The target is a DUF4326 domain-containing protein from Alphaproteobacteria: MTPSPNTGLNDGVLEKPRRVQLSRRKGWRMPENTVSVARPNRFGNPYPIGREGPLERVASDAEGAVGFFRAMMGDPELRAEAGYPDLEIIARELRGKNLACWCRLGDWCHADVLLELANTPKGTPHEEC

The starting antibody Fv, numbered sequentially along each chain: VH: EVQLVESGGGLIQPGGSLRLSCAASGLTLRRVDMSWVRQAPGKGLEWVSVIFASGETLYADSVKGRFTISRDNSKNTLYLQMNSLRAEDTAVYYCARLSGERDSWGQGTLVTVSS VL: DIQMTQSPSSLSASVGDRVTITCQASQDISYALNWYQQKPGKAPKLLIYDADKLQTGVPSRFSGSGSGTDFTFTISSLQPEDIATYYCQQDYNYPYTFGQGTRLEIK

Backbone model:
């Protein structure tokens, strides 16, 4: 009576967008439905460790660098000043996509912030106020 | 209002050096990514170099090792040091903020490399 | 590096015509495609950014569309002041690269 073994299981099961670690190994290939957000790509984190970030401060570790990135994403003027894509573009280009960066899985990475922002229901910024 | 004003272009022999300047007003160079873009006479546009707000730099392969982008944040001025100049470096050089909605270009300065 | 190929290289059209220029990227660049107008002796002027967004102060007869590898720039009704060379440019990844340009003339 069932038309096909794969009709019910294929319809509603999509893998949740996740981080992917980029690799230089021979034979490594970008997974399907995956976009790089590593520098110098337009979605790279403009505030790397050891470099000046917002308010003339320097991030000493990956957590600090991601903190600067999150601050930028919550401030439209910082985003525009950095030349970073606005939230509409982030959603249009990144929603539902895996995001690849050089950061090791489990380490702090701005890709987690982008996954959050691109896949958050419309109508609310990550941080209001 | 953003203004970018290039200077330092001129006639130079092959193998020579020039330093281009770009004085900025209406934006703070320390906080933005800035590029040099060049255009040979009668030809298209070629991106040359960027200095990121972070201070990191990138260069087109055609100029790598010969050109150095830099800035002086206290003077709000961008520079391009051009060494070992070749005839194919002859172009109008623009400083530009390649930033989508906030895009800005200077008027350009001509560099001619000729005997 | 990402190669950008424009078509046509040159174009003549009459005032009031619809003009279409295409740009093709050598890889998927999503929506990271800009269109510039350059008049002789002047710096390039951004008309369209992020494939389809009209820059402030640019007349609405200019438009862009496309994503991925294939992009289109349209002037809905050509005006005499639109004589220029038009460039596409990708800002997906460094090095940023430009198309070779399309020279537009009025018949």
């Amino acid at each position: 009576m069932t038309p096909s073994p794969n009709t019910g299981l294929n319809d509603g099961v999509l893998e949740k967008p996740r981080r992917v670690q980029l690799s230089r190994r021979k034979g490594w290939r970008m997974p399907e439905n995956t976009v790089s957000v590593a520098r110098p790509n337009r979605f790279g984190n403009p505030y790397p460790i050891g470099r000046e970030g917002p308010l003339e401060r320097v991030a000493s570790d990956a957590e600090g660098a991601v903190g600067f990135f999150r601050a930028m994403m919550g401030d439209p003027e910082l985003r525009a000043e950095a030349g970073y894509p606005d939230l509409e573009i982030i959603a249009r280009e990144l929603r539902g996509k895996n995001l690849a960066c050089w950061c090791r899985l489990g380490d702090w990475c701005h890709a987690d912030v982008l996954l959050e922002l691109a896949n958050t229901p419309k109508g609310t910024p990550h941080e209001e106020c | 209002e953003v203004q970018l004003v290039e200077s330092g272009g001129g006639l130079i022999q092959p193998g020579g050096s020039l330093r281009l300047s770009c004085a900025a007003s209406g934006l703070t160079l320390r906080r933005v990514d800035m590029s040099w873009v060049r255009q040979a006479p009668g030809k298209g546009l070629e991106w040359v170099s960027v200095i990121f707000a972070s201070g990191e730099t990138l260069y087109a392969d055609s100029v790598k090792g010969r050109f150095t982008i830099s800035r002086d944040n206290s003077k709000n001025t961008l520079y391009l040091q051009m060494n070992s100049l070749r005839a194919e470096d002859t172009a109008v050089y623009y400083c530009a903020r390649l930033s989508g909605e906030r895009d800005s270009w200077g008027q350009g300065t001509l560099v001619t490399v000729s005997s | 590096d990402i190669q950008m190929t424009q078509s046509p290289s040159s174009l003549s059209a009459s005032v009031g015509d619809r003009v279409t220029i295409t740009c093709q990227a050598s890889q998927d660049i999503s929506y990271a495609l800009n269109w510039y107008q350059q008049k002789p002796g002047k710096a390039p002027k951004l008309l369209i950014y992020d494939a389809d967004k009209l820059q402030t102060g640019v007349p609405s007869r200019f438009s862009g569309s496309g994503s991925g590898t294939d992009f289109t720039f349209t002037i809905s009704s050509l005006q005499p002041e639109d004589i220029a060379t038009y460039y596409c440019q990708q800002d997906y990844n460094y090095p940023y690269t430009f198309g070779q340009g399309t020279r537009l003339e009025i018949k």

All structures and outcomes here are computed predictions, not experimental measurements.

Q: Is R to Y at heavy-chain position 31 a favourable change for binding?

A: No, it is predicted to be very unfavourable. The arginine rests against target E81, whereas the tyrosine variant has no reliably modelled pose, leaving the cause unclear. The starting design remains the running best.

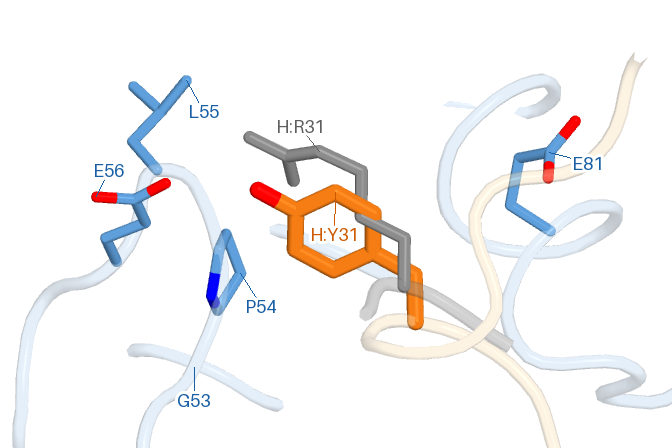
R to Y at heavy-chain position 31 near target E56 and E81, with the old side chain gray, the new orange and target residues blue. Only one of the repeated predictions is pictured each time, with dashes for its possible hydrogen bonds; the discussion ignores those that don't recur across predictions.

Q: Should D to E at light-chain position 50 make binding worse than in the running best?

A: No, predicted binding improves, and the change is kept. Like aspartate, glutamate forms a salt bridge with target R42, touches I89 and has a backbone hydrogen bond to R92. Its extra length may let neighbours settle: light-chain D91 gains a salt bridge with target R42, and light-chain N93 a hydrogen bond to target N41.

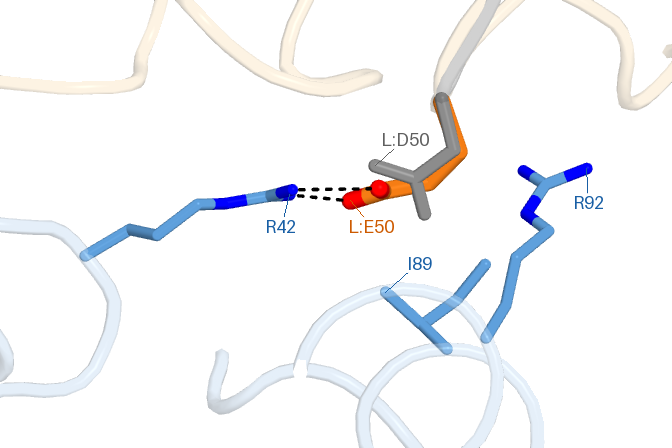
D to E at light-chain position 50, beside target R42, I89 and R92.

Q: How would S to V at light-chain position 30 alter the interaction?

A: It is expected to weaken it. Valine still touches target E93 but lacks the hydroxyl for serine's hydrogen bond, a likely cause. Light-chain Y92 also loses its backbone hydrogen bond with target R42.

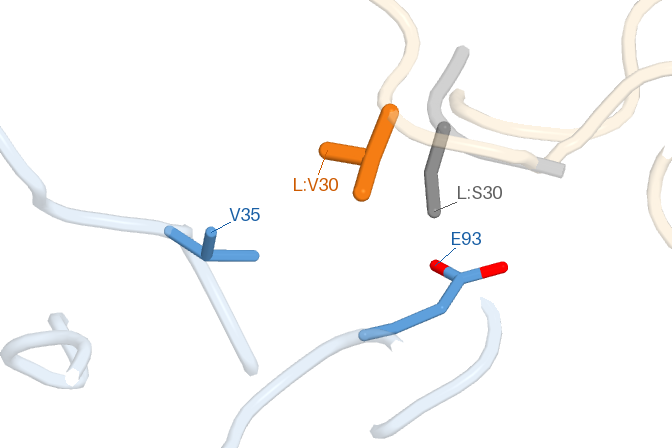
S to V at light-chain position 30, with target V35 and E93.

Q: A quick check on S to G at heavy-chain position 54: gain, loss or wash?

A: A large predicted loss. Serine sits against target P48 and R51, while glycine offers only a backbone hydrogen bond to R51. Lost packing and a looser loop may be responsible; light-chain contacts with target E93 also slip.

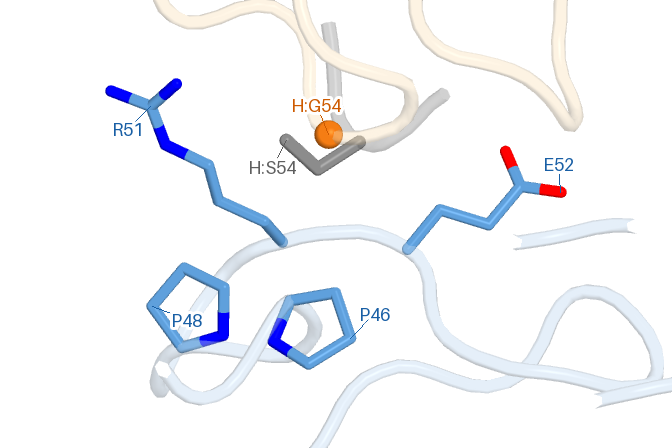
S to G at heavy-chain position 54, near target P48 and R51.

Q: Do S to M at heavy-chain position 54, R to M at heavy-chain position 97 and Y to N at light-chain position 92 leave affinity intact?

A: No, predicted affinity drops sharply, and no dependable pose emerges. Beforehand, the serine touches target P48 and R51, the arginine hydrogen-bonds to the target backbone at A80 and E81, and the tyrosine's backbone pairs with that of target R42. No single change can be blamed.

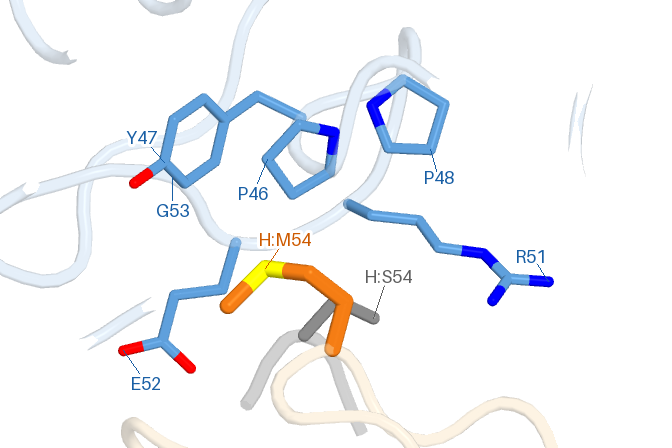
S to M at heavy-chain position 54, near target P48, R51 and E52.

Q: Does G to Y at heavy-chain position 100, with D to E at light-chain position 91, weaken or strengthen the association?

A: It strengthens the modelled association, giving a new running best. Glycine has no consistent contact, whereas tyrosine lies against target G83, Y84, P85 and I89. Light-chain E91 merely grazes target R42, giving up aspartate's salt bridge. Covering a fairly nonpolar patch with a ring plausibly helps, though this trial cannot separate the changes.

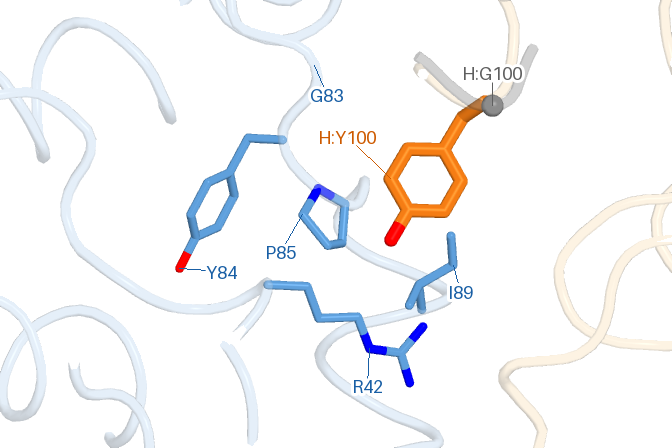
G to Y at heavy-chain position 100, with target G83, Y84, P85 and I89.

Q: Could you say whether Y to H at light-chain position 31 is favourable?

A: No, the prediction is unfavourable. Both rings lean on target R92 and E93, and histidine hydrogen-bonds to E93 in place of the earlier backbone bond. The smaller ring may cover this surface less well, and heavy-chain E101 loses its salt bridge with target R79.

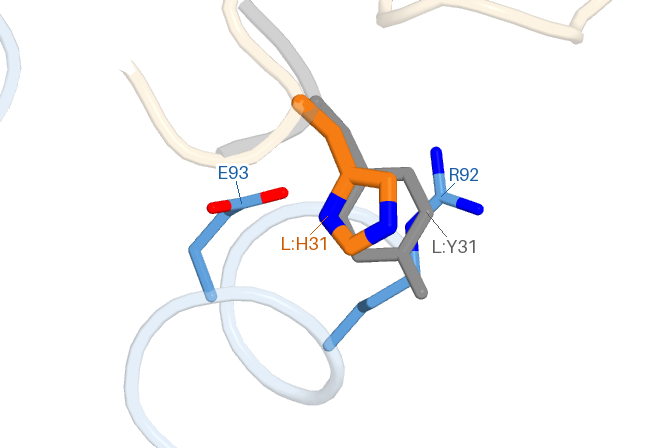
Y to H at light-chain position 31, beside target R92 and E93.

Q: Should the variant with Y to K at heavy-chain position 100 bind worse than the running best?

A: Yes, it is predicted to bind worse. Lysine hydrogen-bonds to the backbone of target G83, but gives up the ring's packing and brings a positive charge near target R42. Both probably count against it.

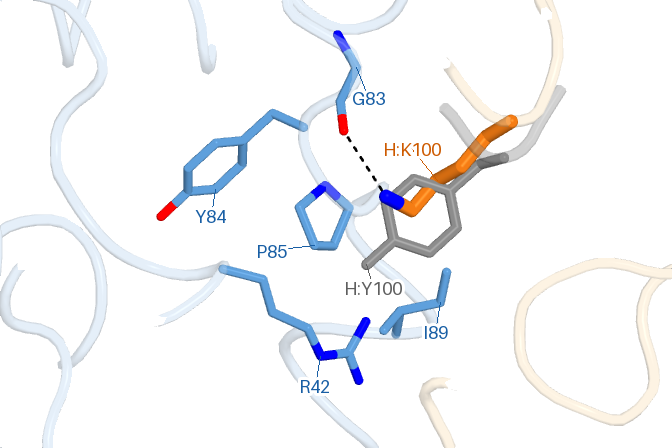
Y to K at heavy-chain position 100, near target R42, G83 and P85.

Q: How would F to N at heavy-chain position 52 and N to S at light-chain position 93 affect the interaction?

A: They are predicted to weaken it greatly. Phenylalanine rests on target P40, while its replacement finds no stable partner. The light-chain serine trades a faint touch on target N41 for a hydrogen bond to the P40 backbone. Heavy-chain L58 also leaves P40, so uncovering that proline may contribute.

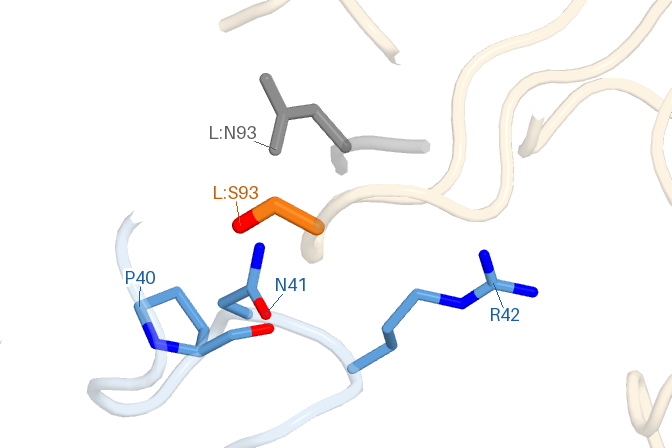
N to S at light-chain position 93, with target P40, N41 and R42.

Q: Take S to T at heavy-chain position 99, Y to E at light-chain position 31 and A to D at light-chain position 32: gain, loss or wash?

A: A large computed loss, without a trustworthy pose. In the running best, the serine skims target A80 and G83, the tyrosine lies on target R92 and E93, and the alanine brushes target R42 and E93. The new acids might repel E93, but that is conjecture.

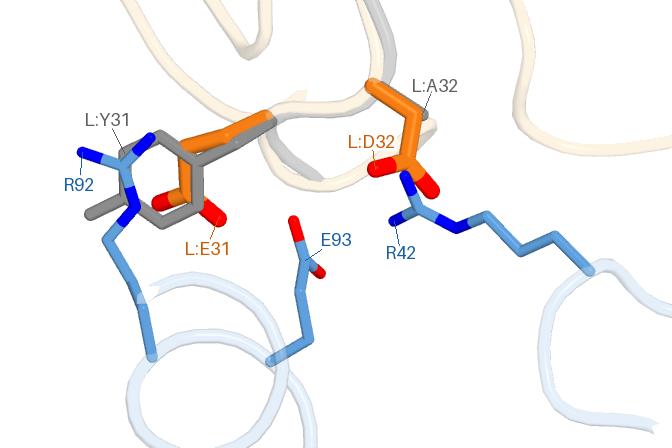
Y to E at light-chain position 31 and A to D at 32, overlaid on the earlier pose near target R42, R92 and E93.

Q: Do R to K at heavy-chain positions 30 and 31 and S to D at heavy-chain position 54 leave affinity unchanged?

A: No, predicted affinity increases, and all three are carried forward. Aspartate keeps serine's contact with target P48 and adds salt bridges to R39 and R51. Both lysines give up the arginines' bridges to target E52 and touch target E56, with only K30 bridging to it. The aspartate's charge match looks helpful, but its share is not isolated.

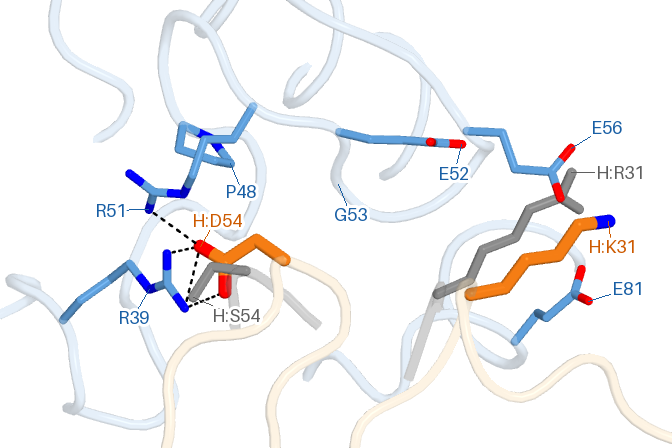
S to D at heavy-chain position 54 and R to K at 31, with target R39, R51, E52 and E56.

Q: Does K to R at heavy-chain position 30, with Y to H at light-chain position 31, weaken or strengthen the association?

A: It greatly weakens the predicted association. Arginine keeps lysine's bridge to target E56, adds one to E52 and hydrogen-bonds to the backbone of G53 and P54. Histidine stays against target R92 and E93. These contacts do not explain the drop, though heavy-chain L58, Y100 and E101 lose links to target P40, R42 and R79, respectively.

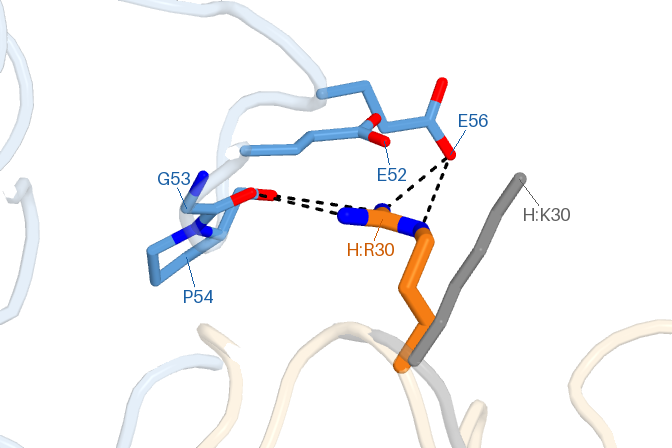
K to R at heavy-chain position 30, with target E52, G53, P54 and E56.

Q: Are K to Y at heavy-chain position 31 and E to T at heavy-chain position 101 favourable together?

A: No, they are predicted to be very unfavourable, and the complex cannot be placed with confidence. The changes remove a lysine touching target E56 and a glutamate bridging to target R79. The result echoes the first trial, suggesting tyrosine fits poorly here, although threonine may contribute.

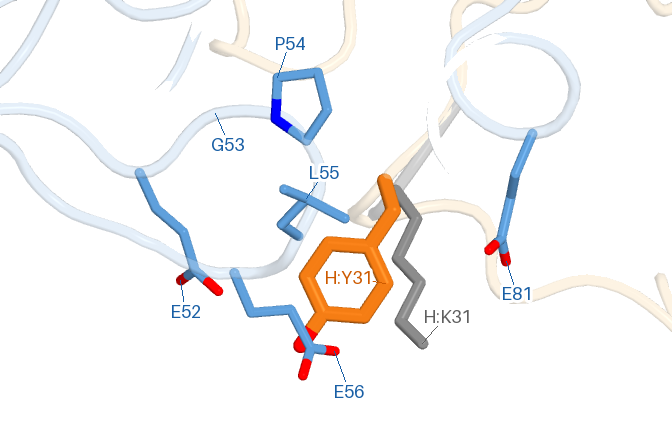
K to Y at heavy-chain position 31, overlaid on the earlier pose near target E52, E56 and E81.

Q: Should Y to H at light-chain position 31, alone on the current running best, make binding worse?

A: Yes, predicted binding is worse. Histidine retains tyrosine's contacts and adds a hydrogen bond to target E93, yet heavy-chain L58, Y100 and E101 again lose their links. The decline is smaller than when heavy-chain R30 accompanies it, suggesting that arginine adds a cost.

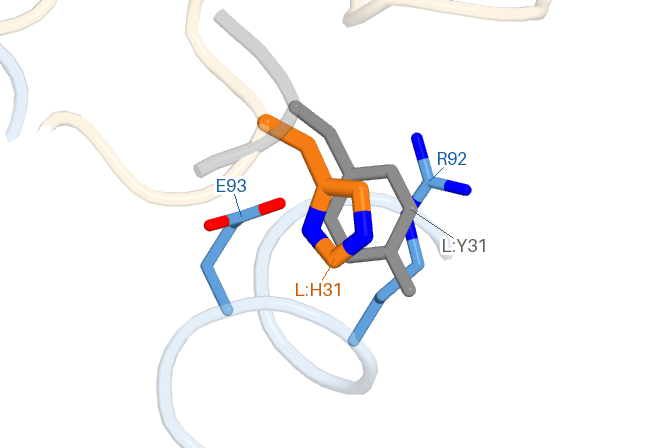
Y to H at light-chain position 31, with target R92 and E93.

Q: How would A to W at heavy-chain position 53 and E to Q at heavy-chain position 101 alter the interaction?

A: They are expected to weaken it. Tryptophan extends alanine's contact with target P54 to P46, Y47 and G53. Glutamine touches target A80 and G83 and hydrogen-bonds to the Y84 backbone, but forfeits the salt bridge with R79. The broader contact apparently fails to offset this and losses elsewhere.

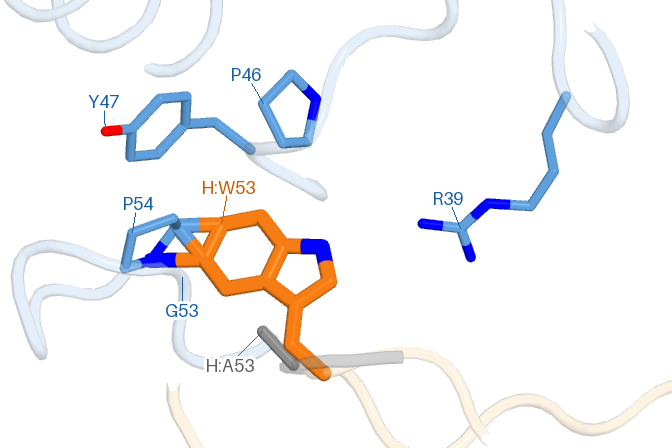
A to W at heavy-chain position 53, near target P46, Y47, G53 and P54.

Q: What about R to N at heavy-chain position 102 with E to Y at light-chain position 50: gain, loss or wash?

A: A large predicted loss. Asparagine swaps arginine's salt bridge with target E77 for a hydrogen bond to the A80 backbone. Tyrosine touches and hydrogen-bonds to target R42 but cannot replace glutamate's charge. Either lost bridge could matter, as could heavy-chain Y100 losing contact with target R42 and I89.

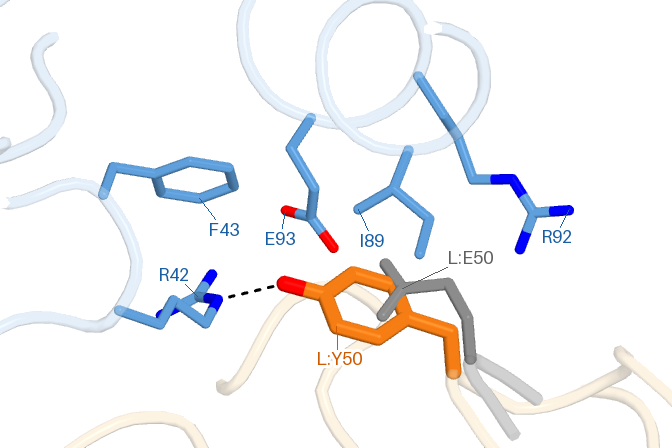
E to Y at light-chain position 50, beside target R42, I89, R92 and E93.

Q: Which design comes out best overall?

A: It carries heavy-chain K30, K31, D54 and Y100 with light-chain E50 and E91. Its interface is confidently modelled, and it is predicted to bind far better than the start.

Its sequence: VH: EVQLVESGGGLIQPGGSLRLSCAASGLTLKKVDMSWVRQAPGKGLEWVSVIFADGETLYADSVKGRFTISRDNSKNTLYLQMNSLRAEDTAVYYCARLSYERDSWGQGTLVTVSS VL: DIQMTQSPSSLSASVGDRVTITCQASQDISYALNWYQQKPGKAPKLLIYEADKLQTGVPSRFSGSGSGTDFTFTISSLQPEDIATYYCQQEYNYPYTFGQGTRLEIK

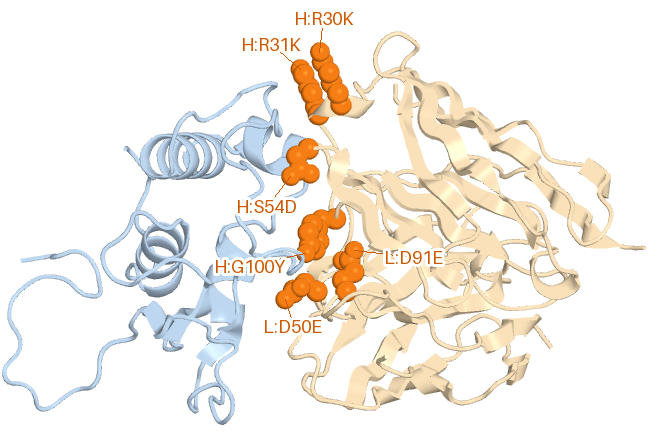
The final complex, with the target pale blue, the binder pale orange and side chains that differ from the start as orange spheres.

Q: What does this target want from a binder?

A: The predictions favour matched charges around well-placed rings. Acids suit the target's arginines: heavy-chain D54 and E56 for R39 and R51, heavy-chain E101 for R79, light-chain E50 for R42 and light-chain D52 for R92. Basic heavy-chain K30, heavy-chain R102 and light-chain K53 meet target E56, E77 and E88, respectively. Aromatic heavy-chain Y100 covers target P85 and I89, heavy-chain F52 covers target P40, and light-chain Y31 lies along target R92 and E93, where light-chain S30 supplies a hydroxyl. Several of these preferences rest only on contacts or combined changes.

The predictions disfavour tyrosine at heavy-chain 31, glycine at heavy-chain 54, lysine at heavy-chain 100, valine at light-chain 30 and histidine at light-chain 31. They also caution against adding local contacts at the expense of established ones elsewhere.